# Designing a minibinder against a DarT domain, one change at a time

The surface this binder covers is a patchwork of helix, strand and loop, where acidic side chains sit beside aromatic and other nonpolar ones. It belongs to a DarT domain-containing protein from the Terrabacteria group, and the sequence shown may be just one domain of that protein.

Target: MSLVTTISSSALKVGKHKIPKYLYHITPTKNVENIQKKGLQMTEDDLFGEGVFMFDLANLTKFWTKTNNKQKTNFAQTLIDYVTRRSGNFSISIFRIPTKNIPTDALSIRRQDKLFEIVNKYETTSDIYNAYARKEITEKVMDEITIGSPATLSNKFDRKKIPIEYILEENIPAKDIELFGTAKVDFNNLDLKSILKQLFADKKENIFLYKFL

Starting binder, 68 residues: GLKGMTIEEYRQLLKEHPDFPFRIARILIREVSLEEYKRILDQLAPFMTPRQLYAFEKVYRREKARQQ

In silico complex, binder last:
């Protein structure tokens, strides 16, 4: 082993990114019974790749009430709209997933700010993919908004400064998830801070939320 | 399984399940070799929508990088 090879090994270790101890999944409360019975099954959306979609708590709370002035979008409202499809009166629930129980080599990270930029520019998912075929959207950008990049590797973006999402490309068994909280959503009087506080009402993580709300 | 299907059978599968190109690609990459997956992809590509093609290419690139 040369000195260069030894130095390269050390540099490789520095390049790995630490995964949060817990990740969180938000879903309509109507899904809770099925999730507790069957676990979290991978889903495939019109735009997104296949996976289980989750958030880091610190990141989620930091950006929950923030509004992107350029796009006039609010992260929490956009997420709730997406999750609930904005129909009827809704209750949403949050599950906690210990990352020690999931295969982190199947875990990707995706920047939500870039995703929302693209979905706000085009009318349909088909328009987005046609724009990609016309080279208006690069392969790099498509990768960033569909499946993302490996979560354990370094990124060129600061995970603390933008809203991000984790995507696991495996199902998660029911035994490895915990129903953590539930909140009501009133679309006629949307109170984003109250929703987040309800989700964590009886948890030690509620104290953590004051740092970001 | 998806192993051993003809190209026409793969085309029909993609047509019958237009909302699940990533799932079909994931199942296929896990059932056949990387070389066989690429062969199937190359033969299917002229008949794929942009979403189907992107899904199959993304799955291929990711698996190829993993095997390096």
């Amino acid at each position: 082993m040369s000195l260069v090879t030894t130095i390269s090994s050390s540099a490789l270790k520095v390049g790995k990114h630490k995964i949060p101890k817990y990740l969180y999944h938000i879903t309509p409360t109507k899904n809770v019974e099925n999730i507790q019975k069957k676990g979290l099954q991978m889903t495939e959306d019109d735009l997104f790749g296949e996976g289980v979609f989750m958030f880091d708590l610190a990141n989620l709370t930091k950006f929950w009430t923030k509004t992107n002035n350029k796009q006039k979008t609010n992260f929490a409202q956009t997420l709730i709209d997406y999750v609930t499809r904005r129909s009827g009166n809704f209750s949403i629930s949050i599950f906690r997933i210990p990352t020690k129980n999931i295969p982190t080599d199947a875990l990707s990270i995706r920047r939500q700010d870039k995703l929302f930029e693209i979905v706000n520019k085009y009318e349909t998912t088909s328009d987005i993919y046609n724009a990609y075929a016309r080279k208006e959207i690069t392969e790099k950008v498509m990768d960033e908004i569909t499946i993302g990049s490996p979560a354990t590797l370094s990124n060129k973006f600061d995970r603390k400064k933008i809203p991000i999402e984790y995507i696991l490309e495996e199902n998660i068994p029911a035994k490895d998830i915990e129903l953590f909280g539930t909140a009501k959503v009133d679309f006629n009087n949307l109170d984003l801070k109250s929703i987040l506080k309800q989700l964590f009402a009886d948890k030690k993580e509620n104290i953590f939320l004051y740092k970001f709300l | 399984g998806l192993k051993g299907m003809t190209i026409e059978e793969y085309r029909q599968l993609l047509k019958e399940h237009p909302d699940f190109p990533f799932r079909i690609a994931r199942i296929l990459i896990r059932e056949v070799s990387l070389e066989e997956y690429k062969r199937i992809l190359d033969q299917l590509a002229p008949f794929m929508t942009p979403r189907q093609l992107y899904a199959f290419e993304k799955v291929y690139r990711r698996e190829k990088a993993r095997q390096q």

All structures and binding changes here come from a computer model, with nothing measured at the bench. Each design is made from, and compared with, the best one so far, called the parent.

## 1. V59R and A65K

Together, V59R and A65K give a predicted gain. Both sit in the binder's helix 4, where neither original residue has a steady target contact. R59 now forms a salt bridge with the target's E169, while K65 still finds no partner. The new charge pair is the likelier explanation, though neither substitution is tried alone. Both are carried forward.

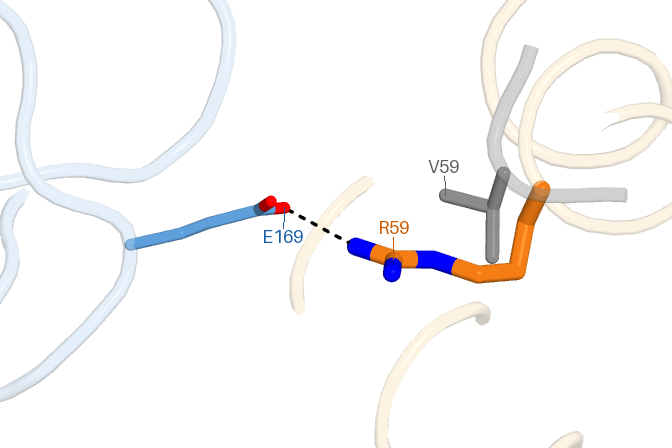
V59R near E169, with the old side chain in gray, the new one in orange and the target's residues in blue. Each close-up shows one of several predicted models, with close polar atoms joined by dashes; a bond that most other predictions lack is treated as absent in the text.

## 2. Y54F

Predicted binding is weaker with Y54F. In the parent, this helix 4 tyrosine rests against the target's Y129, Y132 and M142 and hydrogen-bonds to D143 and T146. Phenylalanine preserves the packing but has no hydroxyl, so the loss probably reflects the missing hydrogen bonds. Y54 stays.

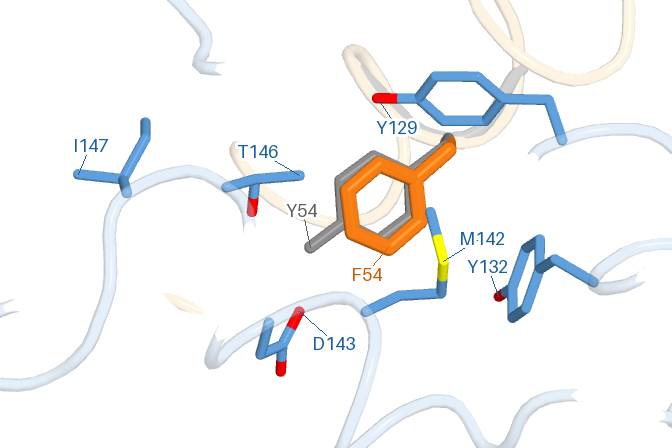
Y54F among the target's Y129, Y132, M142, D143 and T146.

## 3. R26M

R26M is expected to reduce affinity sharply. From helix 2, R26 lies against the target's M42 and forms a salt bridge with E50. Methionine still reaches M42 but cannot pair with a carboxylate, which suggests that the charge is what counts here. The parent keeps R26.

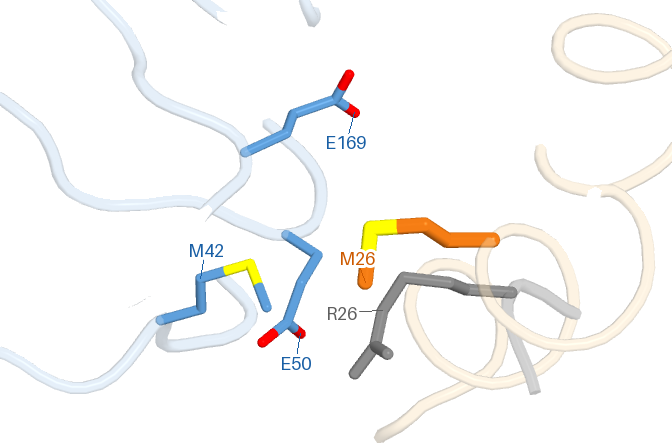
R26M with the target's M42, E50 and E169.

## 4. P50R

P50R brings a large predicted loss. The binder's P50, in helix 4, nestles against Y129 and A133 of the target. With arginine, the model cannot place the binder with confidence, so there are no new contacts to interpret. A long, charged side chain may fit poorly in this snug, nonpolar spot. The substitution is dropped.

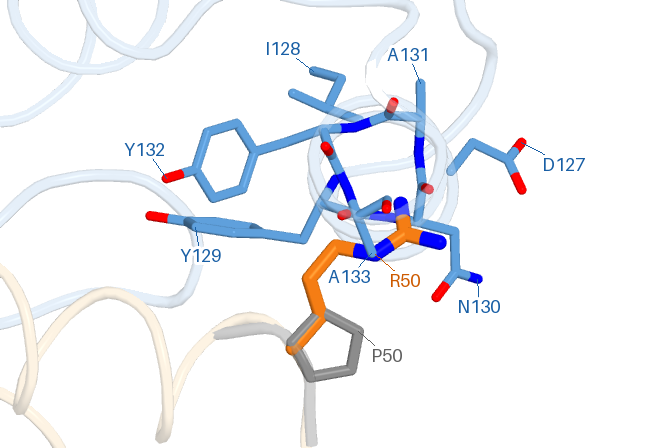
P50R, laid onto the parent's pose, near the target's Y129, N130 and A133.

## 5. F22T

F22T is predicted to be neutral. In helix 2, F22 touches the target's E44 and G49 and hydrogen-bonds to E44 through its backbone. Threonine retains that bond, adds a side-chain hydrogen bond to E44, and leans on E50 in place of G49. Elsewhere, the binder's K58 gains a hydrogen bond to T146, while R51 loses one to the D45 backbone. These exchanges may cancel out, and F22 remains.

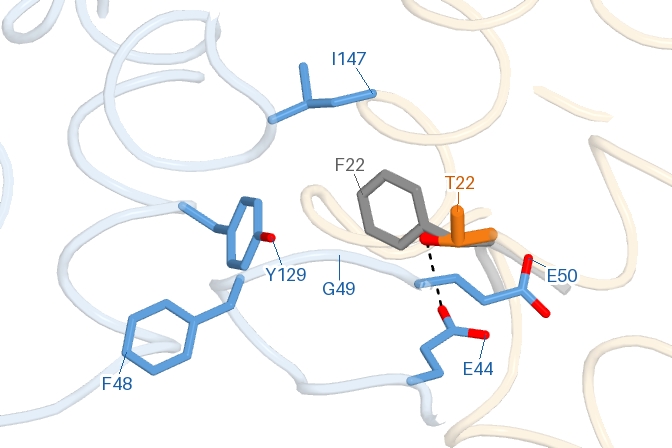
F22T beside the target's E44, F48, G49 and E50.

## 6. K58S

K58S is expected to enhance affinity. The helix 4 lysine lies along the target's D143 and I147 and forms a salt bridge with D143, whereas serine only grazes I147. Other binder residues pick up contacts: R26 settles against E50, R30 pairs with E170, and R62 meets I147. Perhaps a shorter side chain lets the binder seat better, outweighing the lost bridge. This design becomes the parent.

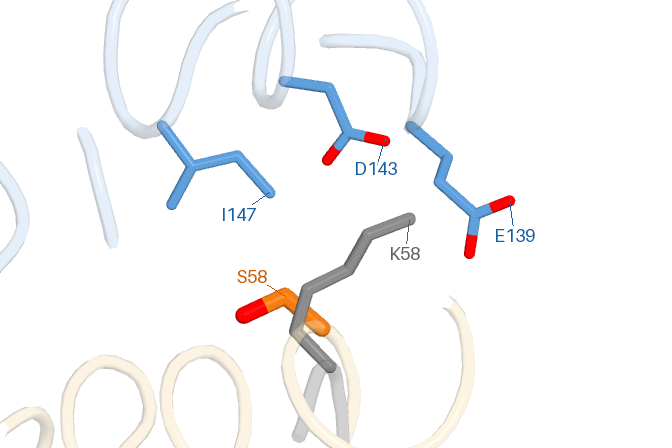
K58S near the target's E139, D143 and I147.

## 7. Y54H

With Y54H, the binder is much less likely to bind, by the model. Histidine touches the same target residues that tyrosine packs against and still hydrogen-bonds to T146, but the bonds to D143's side chain and backbone disappear. Since phenylalanine gives up its hydrogen bonds at a smaller cost, histidine's smaller, more polar ring is probably also a poor match for Y129, Y132 and M142. Tyrosine is retained.

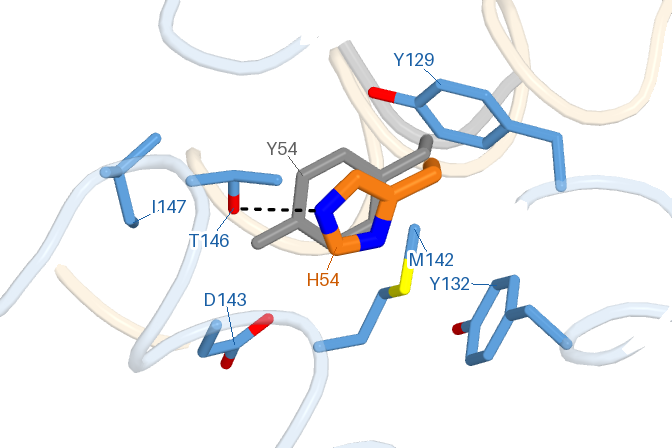
Y54H with the target's Y129, Y132, M142, D143 and T146.

## 8. R30N and P50Y

Combining R30N and P50Y is predicted to be strongly deleterious. In helix 2, N30 loses the arginine's salt bridge with the target's E170. Y50 touches A133 but gives up proline's contact with Y129. The binder shifts, breaking the hydrogen bonds from F22 to E44 and from R23 to the M42 backbone. Crowding at position 50 would agree with P50R, but either substitution could be responsible. Neither is kept.

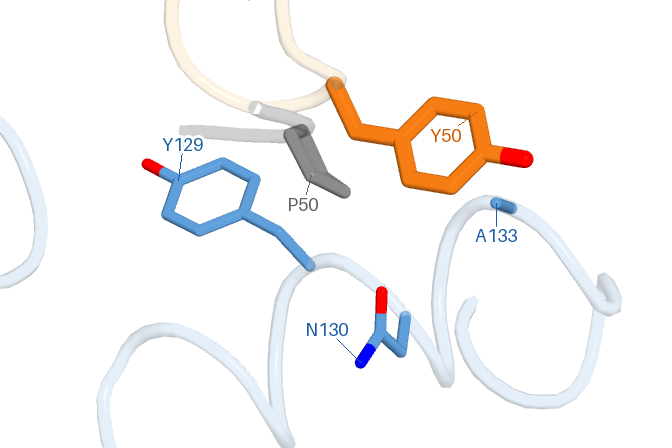
P50Y beside the target's Y129, N130 and A133.

## 9. Y54L

Predicted binding is far weaker with Y54L. Leucine still contacts the target's Y129, Y132, M142 and T146, but makes none of tyrosine's hydrogen bonds. The pose changes too, with the binder's F20 and F22 leaving E44 and F22 moving onto L47 and F48. Across the replacements, this site appears to prefer a six-membered aromatic ring, ideally bearing a hydroxyl. Y54 stays in place.

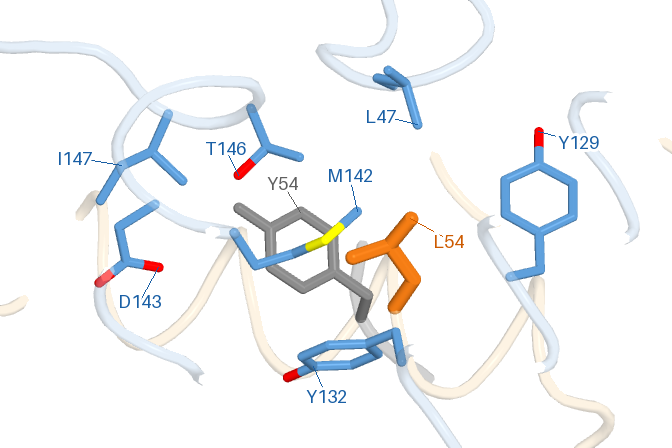
Y54L among the target's L47, Y129, Y132, M142, D143 and T146.

## 10. F20S

F20S yields a predicted gain. F20, in a binder loop, rests on the target's E44, while serine makes no lasting contact. The binder repositions: F22 gains packing against D46 and F48, and P50 against N130, although the backbone-mediated hydrogen bonds from F22 and R23 to E44, and from R23 to M42, are lost. Removing the ring may allow a better overall fit. S20 joins the parent.

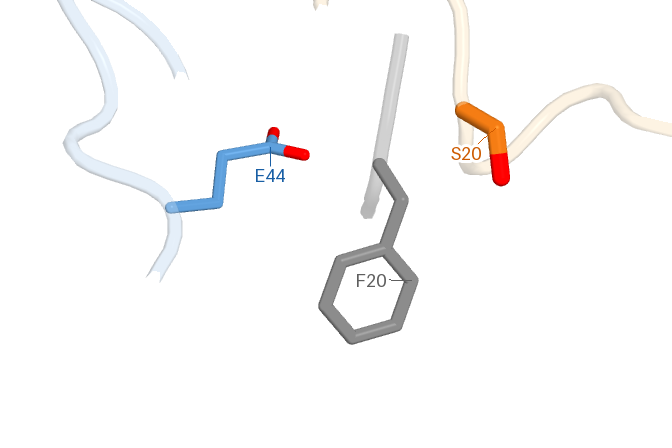
F20S next to the target's E44.

## 11. R51T

A large loss is predicted for R51T. From helix 4, R51 touches the target's Y129 and forms a salt bridge with E44. Short, uncharged threonine keeps only the Y129 contact. The missing bridge is the likely cause, and a new hydrogen bond from the binder's R30 to the E169 backbone apparently cannot compensate. R51 is kept.

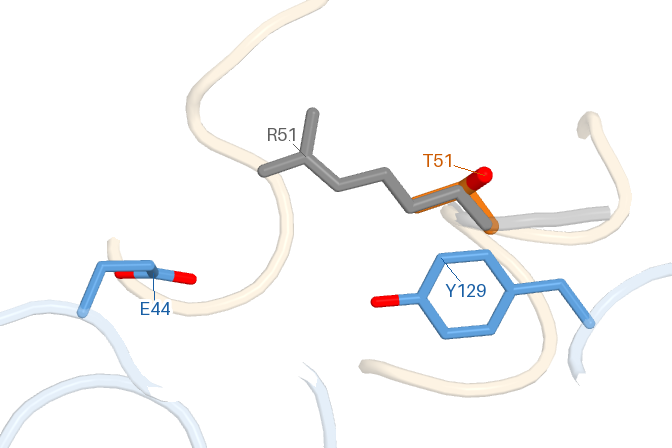
R51T with the target's E44 and Y129.

## 12. R51K and R62Y

R51K with R62Y is expected to reduce affinity. Lysine preserves the positive charge and the contact with the target's Y129, yet fails to bridge to E44. Farther along helix 4, R62 packs against the target's F48 and hydrogen-bonds to its backbone, whereas Y62 touches P150 instead. The pose also moves. Either lost interaction could matter, and the parent is unchanged.

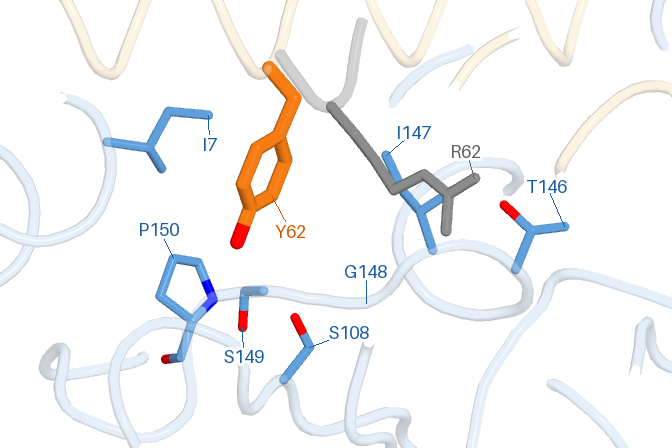
R62Y near the target's S108, T146, I147 and P150.

## 13. Q68D

Q68D leaves predicted binding about the same. Neither glutamine nor aspartate at the binder's C-terminus makes a steady target contact, so the added charge probably has little to act on. Q68 remains.

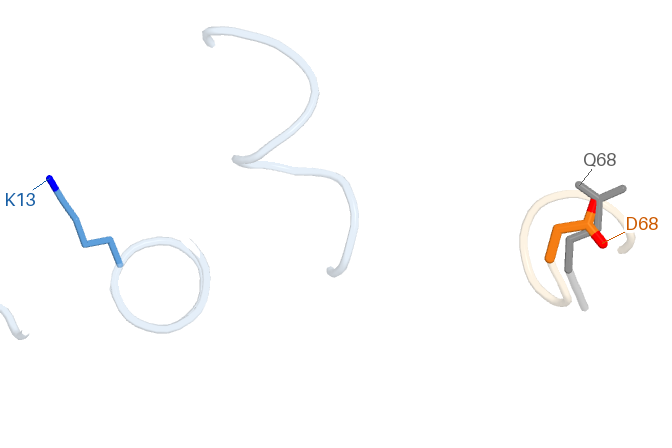
Q68D with the target's K13.

## 14. R30W and R62N

The model finds binding much less likely with R30W and R62N. R30 only brushes the target's E169 in this parent, and tryptophan makes no stable contact. N62 loses the arginine's hold on F48 and just skims I147. As the binder shifts, its Y54 trades a hydrogen bond to the L47 backbone for bonds to D143. Losing F48 is a plausible cause, but the pair cannot be separated, and both substitutions remove a positive charge facing an acidic surface. Both are dropped.

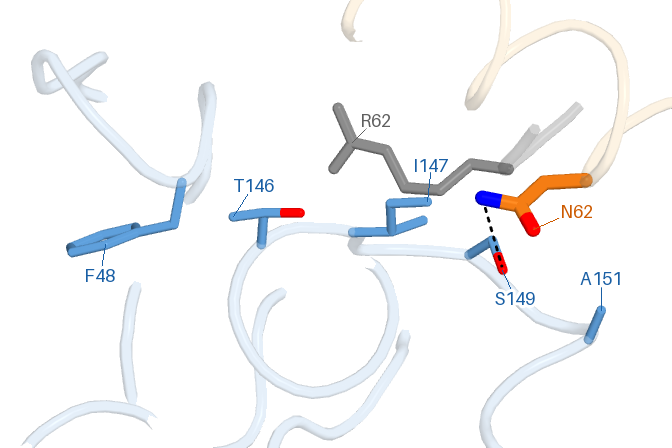
R62N near the target's F48, T146 and I147.

## 15. R61H

R61H is predicted to be deleterious. In helix 4, R61 forms salt bridges with the target's E139 and D143 and hydrogen-bonds to Y132. Histidine merely touches E139, and the binder's P50 also slips off A133. Shorter and mostly uncharged, histidine seems unable to serve this acidic cluster. R61 stays.

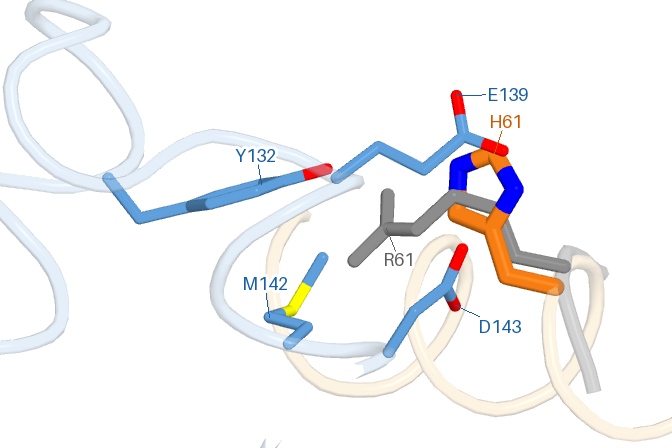
R61H among the target's Y132, E139, M142 and D143.

## What this target wants

The best design overall is design 10, carrying F20S, K58S, V59R and A65K. Its interface is modelled with confidence, and its predicted binding is far stronger than that of the starting binder.

Final binder: GLKGMTIEEYRQLLKEHPDSPFRIARILIREVSLEEYKRILDQLAPFMTPRQLYAFESRYRREKKRQQ

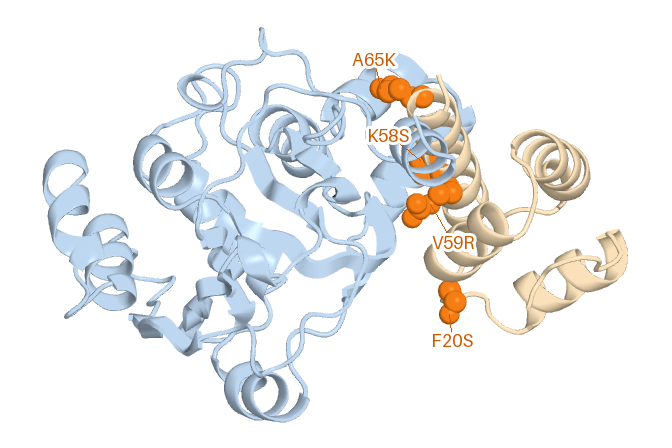
The final complex, with the target in pale blue, the binder in pale orange and the side chains that differ from the start as orange spheres.

The predictions favor arginines that reach the target's acids: binder R26 to E50, R51 to E44, and R61 to E139 and D143. R59 to E169 and R62 to F48 also look useful, though they change only alongside other substitutions. R23 pairs with E50 too, but is untested.

Among these charges, the model prefers tyrosine at binder position 54, which in the final pose packs against L47, Y129, Y132 and M142 and hydrogen-bonds to the L47 backbone. At position 50 it favors compact proline against Y129, N130 and A133. Small serines are preferred at 20 and 58, even at the cost of direct contacts, while 22 and 68 tolerate the substitutions tried.

The predictions argue against bulky residues at 50, replacing the tyrosine at 54, and exchanging the arginines at 26, 51 or 61 for side chains that cannot hold their salt bridges.